The starting design is an 80-residue helical minibinder, set against a PadR N-terminal domain-containing transcription regulator from Micrococcales. Nothing here has been assayed: all structures and effects on binding are a model's predictions.

Target: MTSIVLGMQDYEFHGALLKDWEAVYRQGLLTFWTFTVIRERGGDVSQIRQWIAESTEGTYNPAEQTLYRQLRRHLDVGLVELRKVPGAGGPPKNEFQLTDSGSALLTQFAQRNIRLFDQPSVRHLLEEGSA

Starting design: SADQNIANMLYIFGGDSVSKETARALLDLAKEALDKGLSEEEARKAVERIAKKHGISRSKAAVLYLLARQNLQEERAAAQ

The binder's first helix lays Y11, I12 and F13 against the target's G28, T31, R73, H74, V77 and F109, and the following loop hydrogen-bonds to target R73. Its fourth helix crosses target F13, D20 and V24 and ends in glutamates that pair with target R112. The third and fourth helices also hold the target's N-terminal segment around I4. Each variant is compared with the template, the best design so far.

With V18Y + E40D + Y65F, the modelled interface deteriorates. In the template, V18 hydrogen-bonds through its backbone to target R73, while E40 and Y65 rest on target S3 and I4. A ring may crowd the loop, or the shorter acid may fall short, but the variant has no reliable pose to tell us.

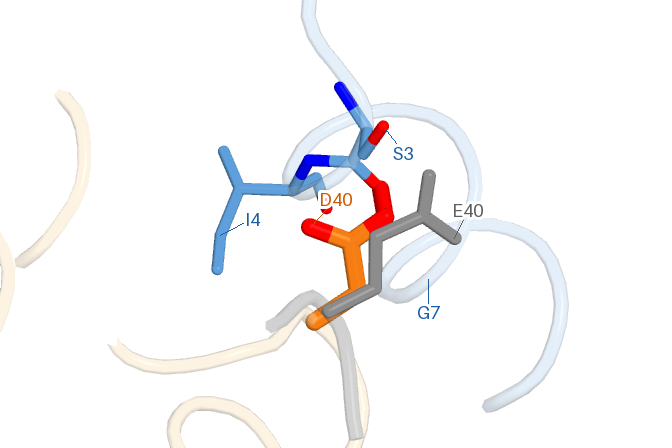
E40D is shown near target S3, I4 and G7, with the old side chain gray, the new one orange and target residues blue. Dashes in these pictures mark polar contacts in a single prediction; the text counts only contacts that most of the models share.

Y11H + V18F + L66A makes the modelled interface deteriorate sharply. Y11 had lain against target R73 and V77 and hydrogen-bonded to D76, and L66 had covered target T2 and I4. Histidine has less reach and alanine far less surface, so both patches may suffer, although the new placement is uncertain.

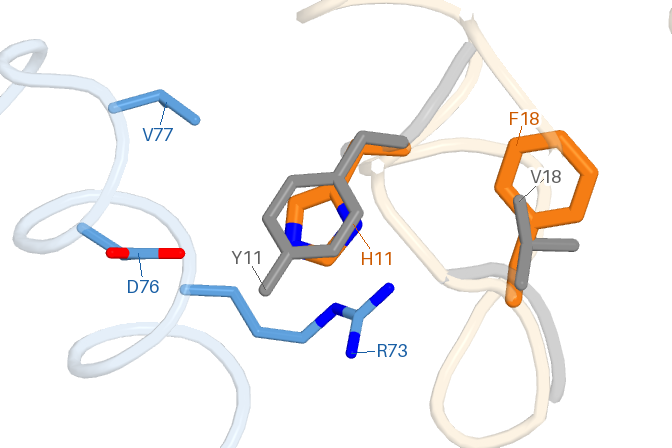
Y11H and V18F are overlaid on the template's pose beside target R73, D76 and V77.

Under Y11V + D16E + K20R, the modelled interface deteriorates. Binder D16 had formed a salt bridge with target R69, and binder K20 another with target D76. Both charges survive, though with altered geometry, while valine lacks tyrosine's ring and hydroxyl. With no dependable pose, we cannot separate these effects.

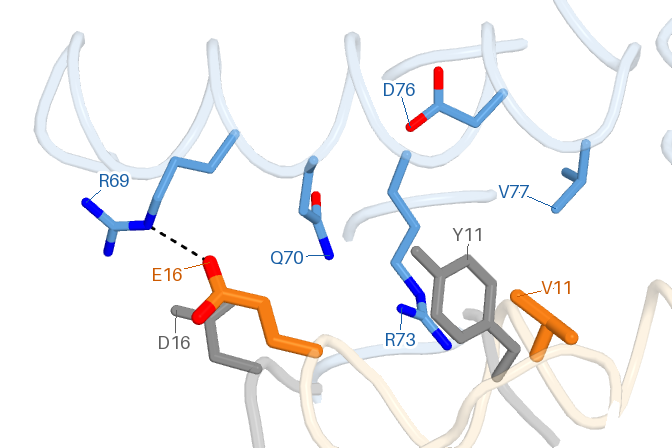
Y11V and D16E appear with target R69, Q70, R73, D76 and V77.

With N5L + A78E, the modelled interface improves. Neither position had a steady contact before. Now L5 packs against target A104 and L105, a nonpolar patch suited to leucine, and E78 forms a salt bridge with target R112. Elsewhere, binder K20 gains contact with target V77, and binder S59 loses a hydrogen bond to the backbone of target A16. Either replacement could account for the gain, and both enter the template.

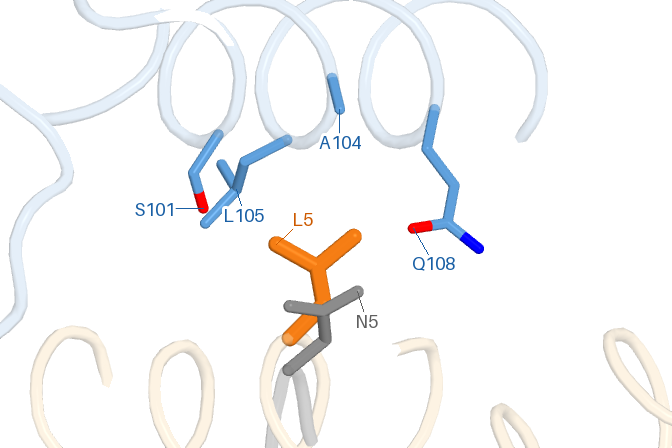
N5L is shown beside target S101, A104, L105 and Q108.

Y11H + N71F follows, and the modelled interface deteriorates badly, leaving no trustworthy pose. Tyrosine's fit against target R73, D76 and V77 is again at stake. Binder N71 had also been hydrogen-bonding to target R112, which a phenylalanine side chain cannot do in the same way.

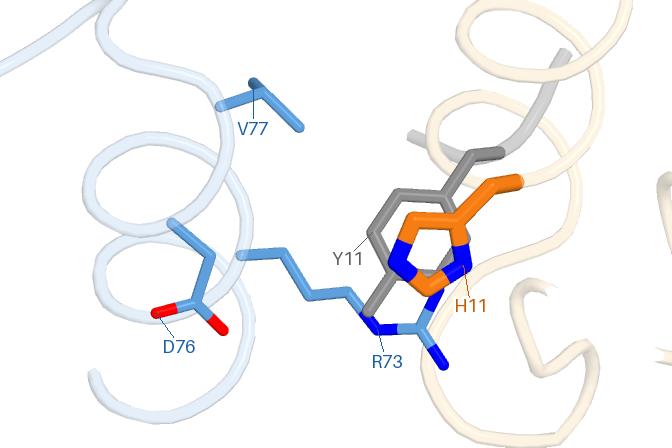
Y11H is drawn with target R73, D76 and V77.

For V18A + A43V, the modelled interface deteriorates steeply, and the contacts offer little explanation. A43 had no steady partner on the target, and V18 reached target R73 through backbone atoms that alanine also has. Perhaps valine's shape helps position the loop, but no convincing pose emerges to check this.

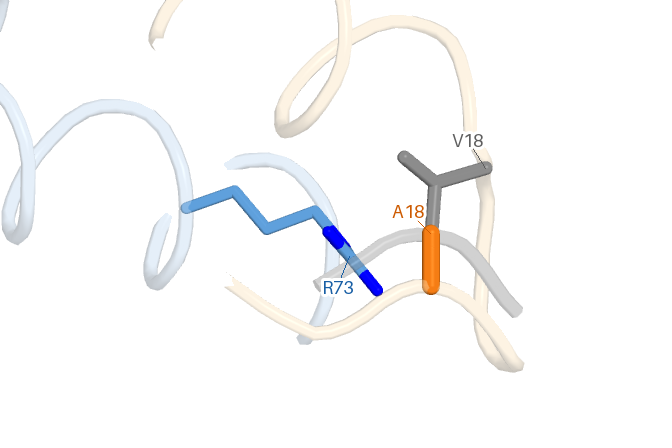
V18A is shown next to target R73.

R58E + L64K also makes the modelled interface deteriorate greatly. R58 had packed on target F13, and L64 on target V24. Glutamate brings negative charge near target D10, and lysine puts a charge on a nonpolar contact. Both are plausible penalties, though the binder's position is now unclear.

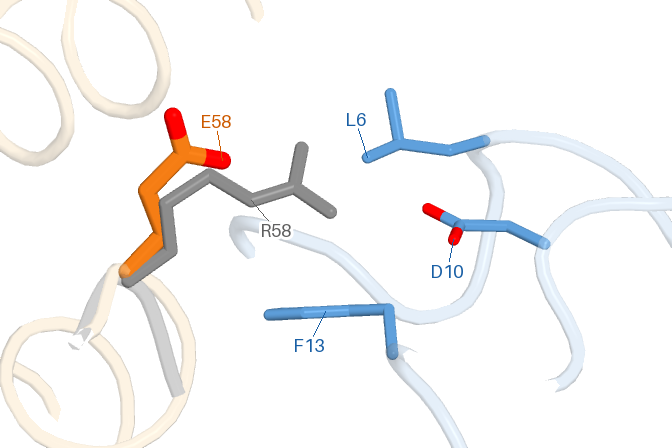
R58E is overlaid on the template's pose near target L6, D10 and F13.

Given Y11M + S57A, the modelled interface deteriorates severely and the pose becomes unreliable. Each replacement removes a hydroxyl from a residue that hydrogen-bonded to a target aspartate, Y11 to D76 and S57 to D20. Methionine can offer nonpolar packing, but probably cannot stand in for both the ring and its polar tip.

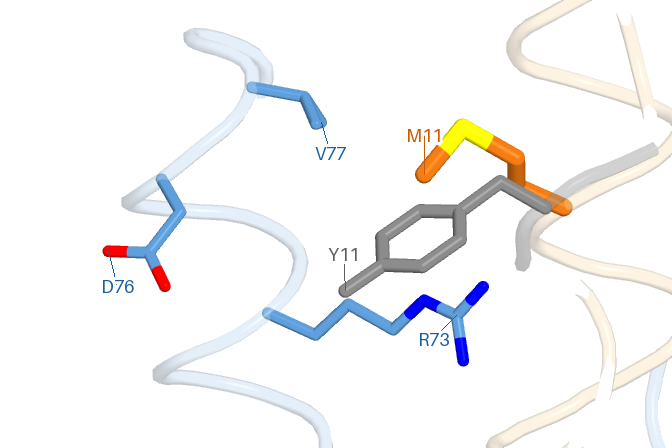
Y11M appears beside target R73, D76 and V77.

With A43I + E74L, the modelled interface improves. Position 43 goes from no steady contact to just brushing target I4. L74 gives up glutamate's salt bridge to target R112 but still packs against it, presumably using the arginine's hydrocarbon stem. Binder E75 and E78 remain nearby, which may make that charge dispensable. The pair is carried forward, with the credit undivided.

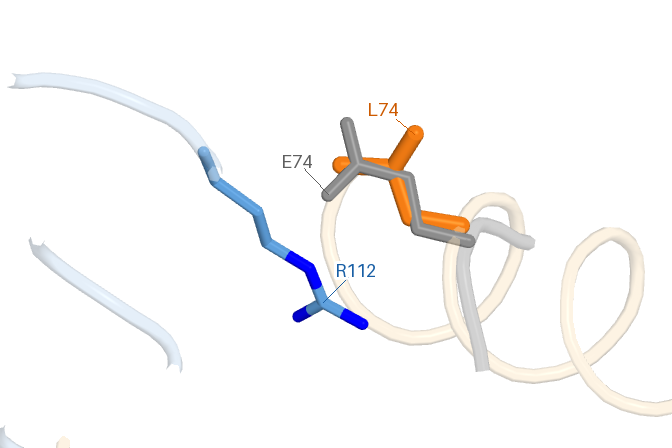
E74L is shown against target R112.

K60L + Y65F + E75N is next, and the modelled interface improves. L60 keeps the packing and backbone hydrogen bond that lysine made with target D20, so the positive charge seems unnecessary. F65 packs on target I4, where Y65 no longer had a steady contact. N75 trades a salt bridge and packing with target R112, and a hydrogen bond to Q108, for a hydrogen bond to R112. All three join the template. Y65F also appeared in the first variant, a reminder that a group's result is no verdict on each member.

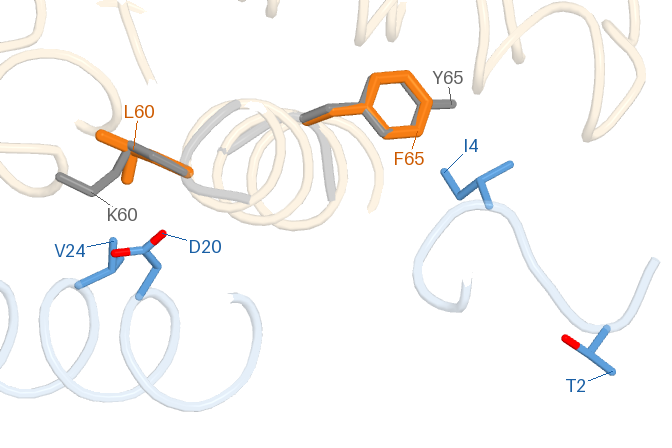
K60L and Y65F are drawn with target T2, I4, D20 and V24.

With L60Q + A62I + N75D, the modelled interface deteriorates markedly. A62 had only grazed target F13 and L17, and branched isoleucine may not fit there. Glutamine could in principle keep the backbone bond to target D20, and aspartate could pair with target R112, so crowding is a tempting explanation. Without a settled pose it remains a guess.

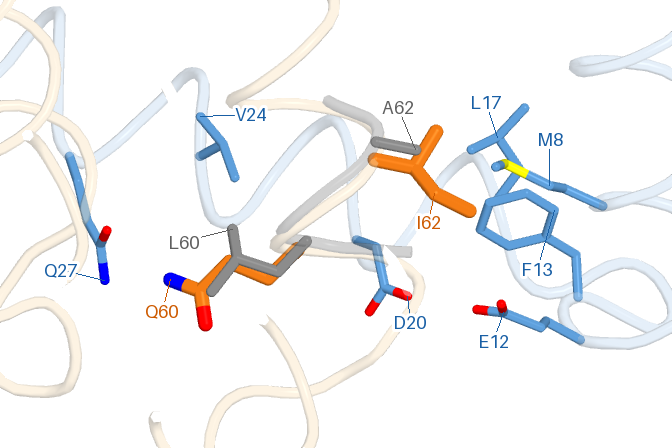
A62I and L60Q are shown near target F13, L17, D20 and V24.

G14D + V18H + N75D makes the modelled interface deteriorate drastically, again with no credible placement. G14 had no steady target contact, but glycine at the end of a helix often permits a turn that other residues resist. Changing it along with V18 may distort the loop that meets target R73. Aspartate's effect on the contact with target R112 is unresolved.

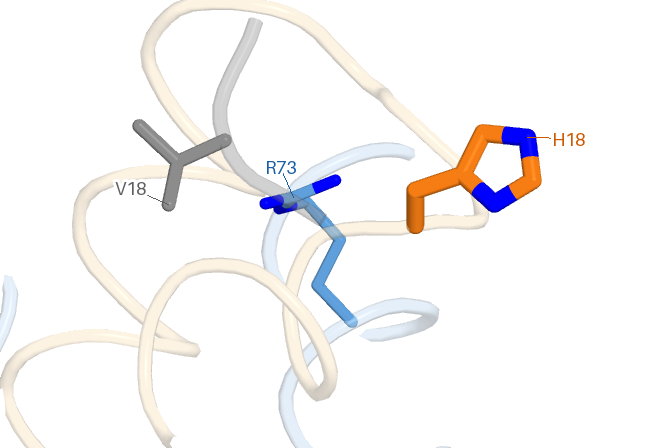
V18H is overlaid on the template's pose beside target R73.

Under R58V + L67F + L74Y, the modelled interface deteriorates heavily. In this template R58 both packs on target F13 and pairs with target D10, and valine has neither its length nor its charge. The new rings replace leucines that skimmed target V24 and packed on R112. They may be too bulky, but the pose is too doubtful to say.

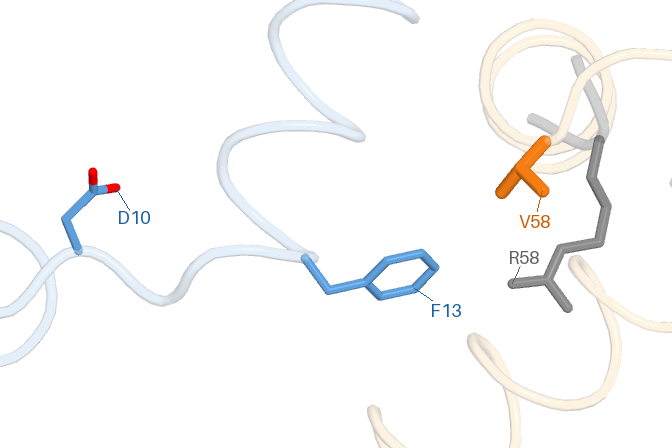
R58V appears with target D10 and F13.

For D16V + K20R + S59T, the modelled interface deteriorates sharply and loses a well-defined pose. Valine cannot make binder D16's salt bridges to target R69 and R73, and arginine reshapes the contact with target D76 and V77. Binder S59 had nestled among target F13, A16 and L17 while bonding to D20, where even threonine's extra methyl might be awkward.

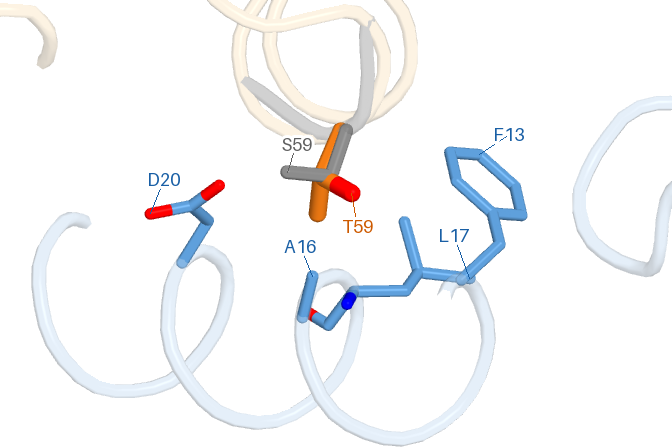
S59T is overlaid on the template's pose among target F13, A16, L17 and D20.

I12M + F13W causes the modelled interface to deteriorate greatly. Binder I12 had touched target T31, R73, H74, V77 and L79, whereas methionine retains only H74. Tryptophan keeps target G28 and F109 but exchanges T31 for V24, and binder N8 loses its hydrogen bond to the backbone of target V77. Together, the new shapes appear to unseat the first helix.

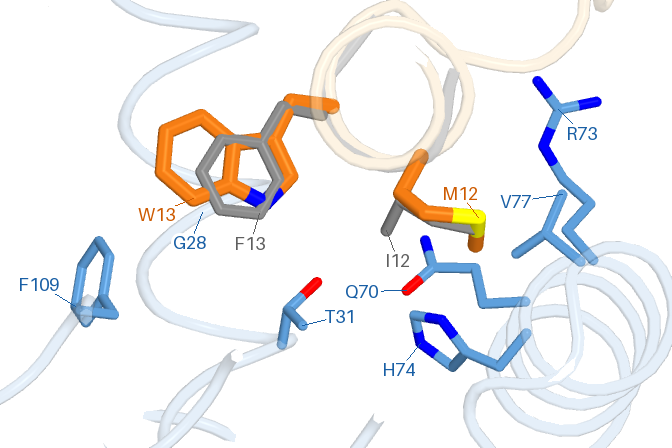
I12M and F13W are shown with target G28, T31, R73, H74, V77 and F109.

With F13Y + E78D, the modelled interface is essentially unchanged. Tyrosine packs on target G28, T31 and F109 just as phenylalanine did, and the shorter acid still pairs with target R112. Binder M9 picks up contact with target L105. Both replacements seem tolerated, but the template stays as it is.

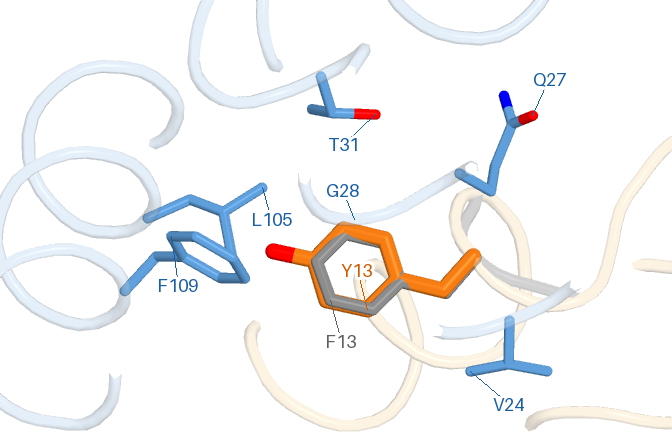
F13Y is drawn near target G28, T31, L105 and F109.

With I12E + N75R, the modelled interface deteriorates severely. Glutamate puts a charge where isoleucine packed among target T31, V77 and L79, and arginine puts a like charge where asparagine bonded to target R112. Costly burial and repulsion are both reasonable inferences, though there is no firm pose to inspect.

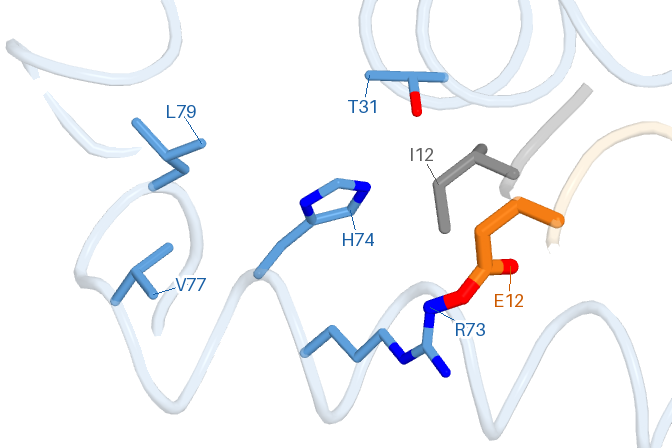
I12E appears among target T31, R73, H74, V77 and L79.

L66F + N75L makes the modelled interface deteriorate substantially. L66 had packed on target I4 and V5, but phenylalanine meets target M1 instead. L75 loses the hydrogen bond to target R112 and hardly reaches it. More distant contacts go too: binder L5 with target A104, binder N8 with the V77 backbone, and binder D16's salt bridge with R73. That suggests a shift across the interface.

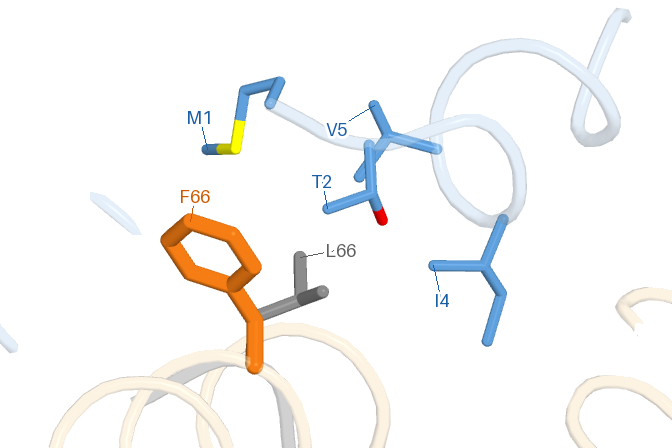
L66F is shown beside target M1, T2, I4 and V5.

The best design overall therefore carries N5L + A43I + K60L + Y65F + E74L + E75N + A78E. Its modelled interface improves greatly on the starting one and is predicted with confidence.

Final design: SADQLIANMLYIFGGDSVSKETARALLDLAKEALDKGLSEEEIRKAVERIAKKHGISRSLAAVLFLLARQNLQLNRAEAQ

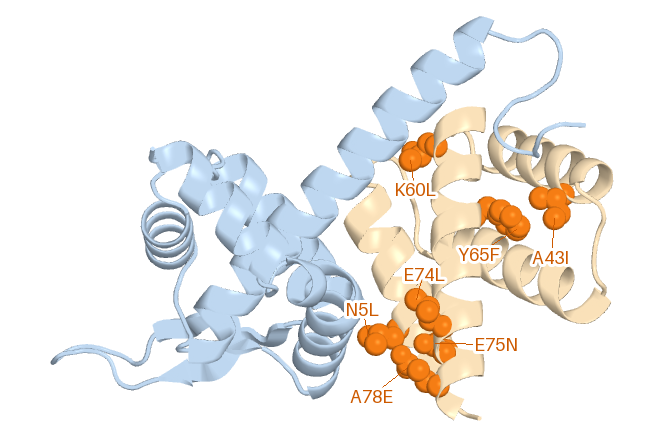
The final complex shows the target in pale blue and the binder in pale orange, with side chains that differ from the start as orange spheres.

So what does this target want? Since replacements always came in groups, the lessons are inferences. Around target T31, R73 and V77, the predictions favor tyrosine at binder position 11, isoleucine at 12, and phenylalanine or tyrosine at 13. They favor keeping the binder's G14, D16, V18 and K20, which shape or supply the polar contacts with target R69, R73 and D76.

On the fourth helix, they favor small hydroxyl residues at 57 and 59 facing target D20, arginine at 58 for target D10, alanine at 62, and nonpolar residues at 60, 63 and 64. At the edges, they favor leucine at 5 for target A104 and L105, and I43, F65 and L66 around target I4. Target R112 is best served by a mixture: leucine at 74, asparagines at 71 and 75, and an acid at 78.

The predictions argue against putting charge on nonpolar contacts, facing a target charge with its like, removing hydroxyls that meet aspartates, and adding bulk at snug positions. They favor preserving the central contacts while extending packing at the rim.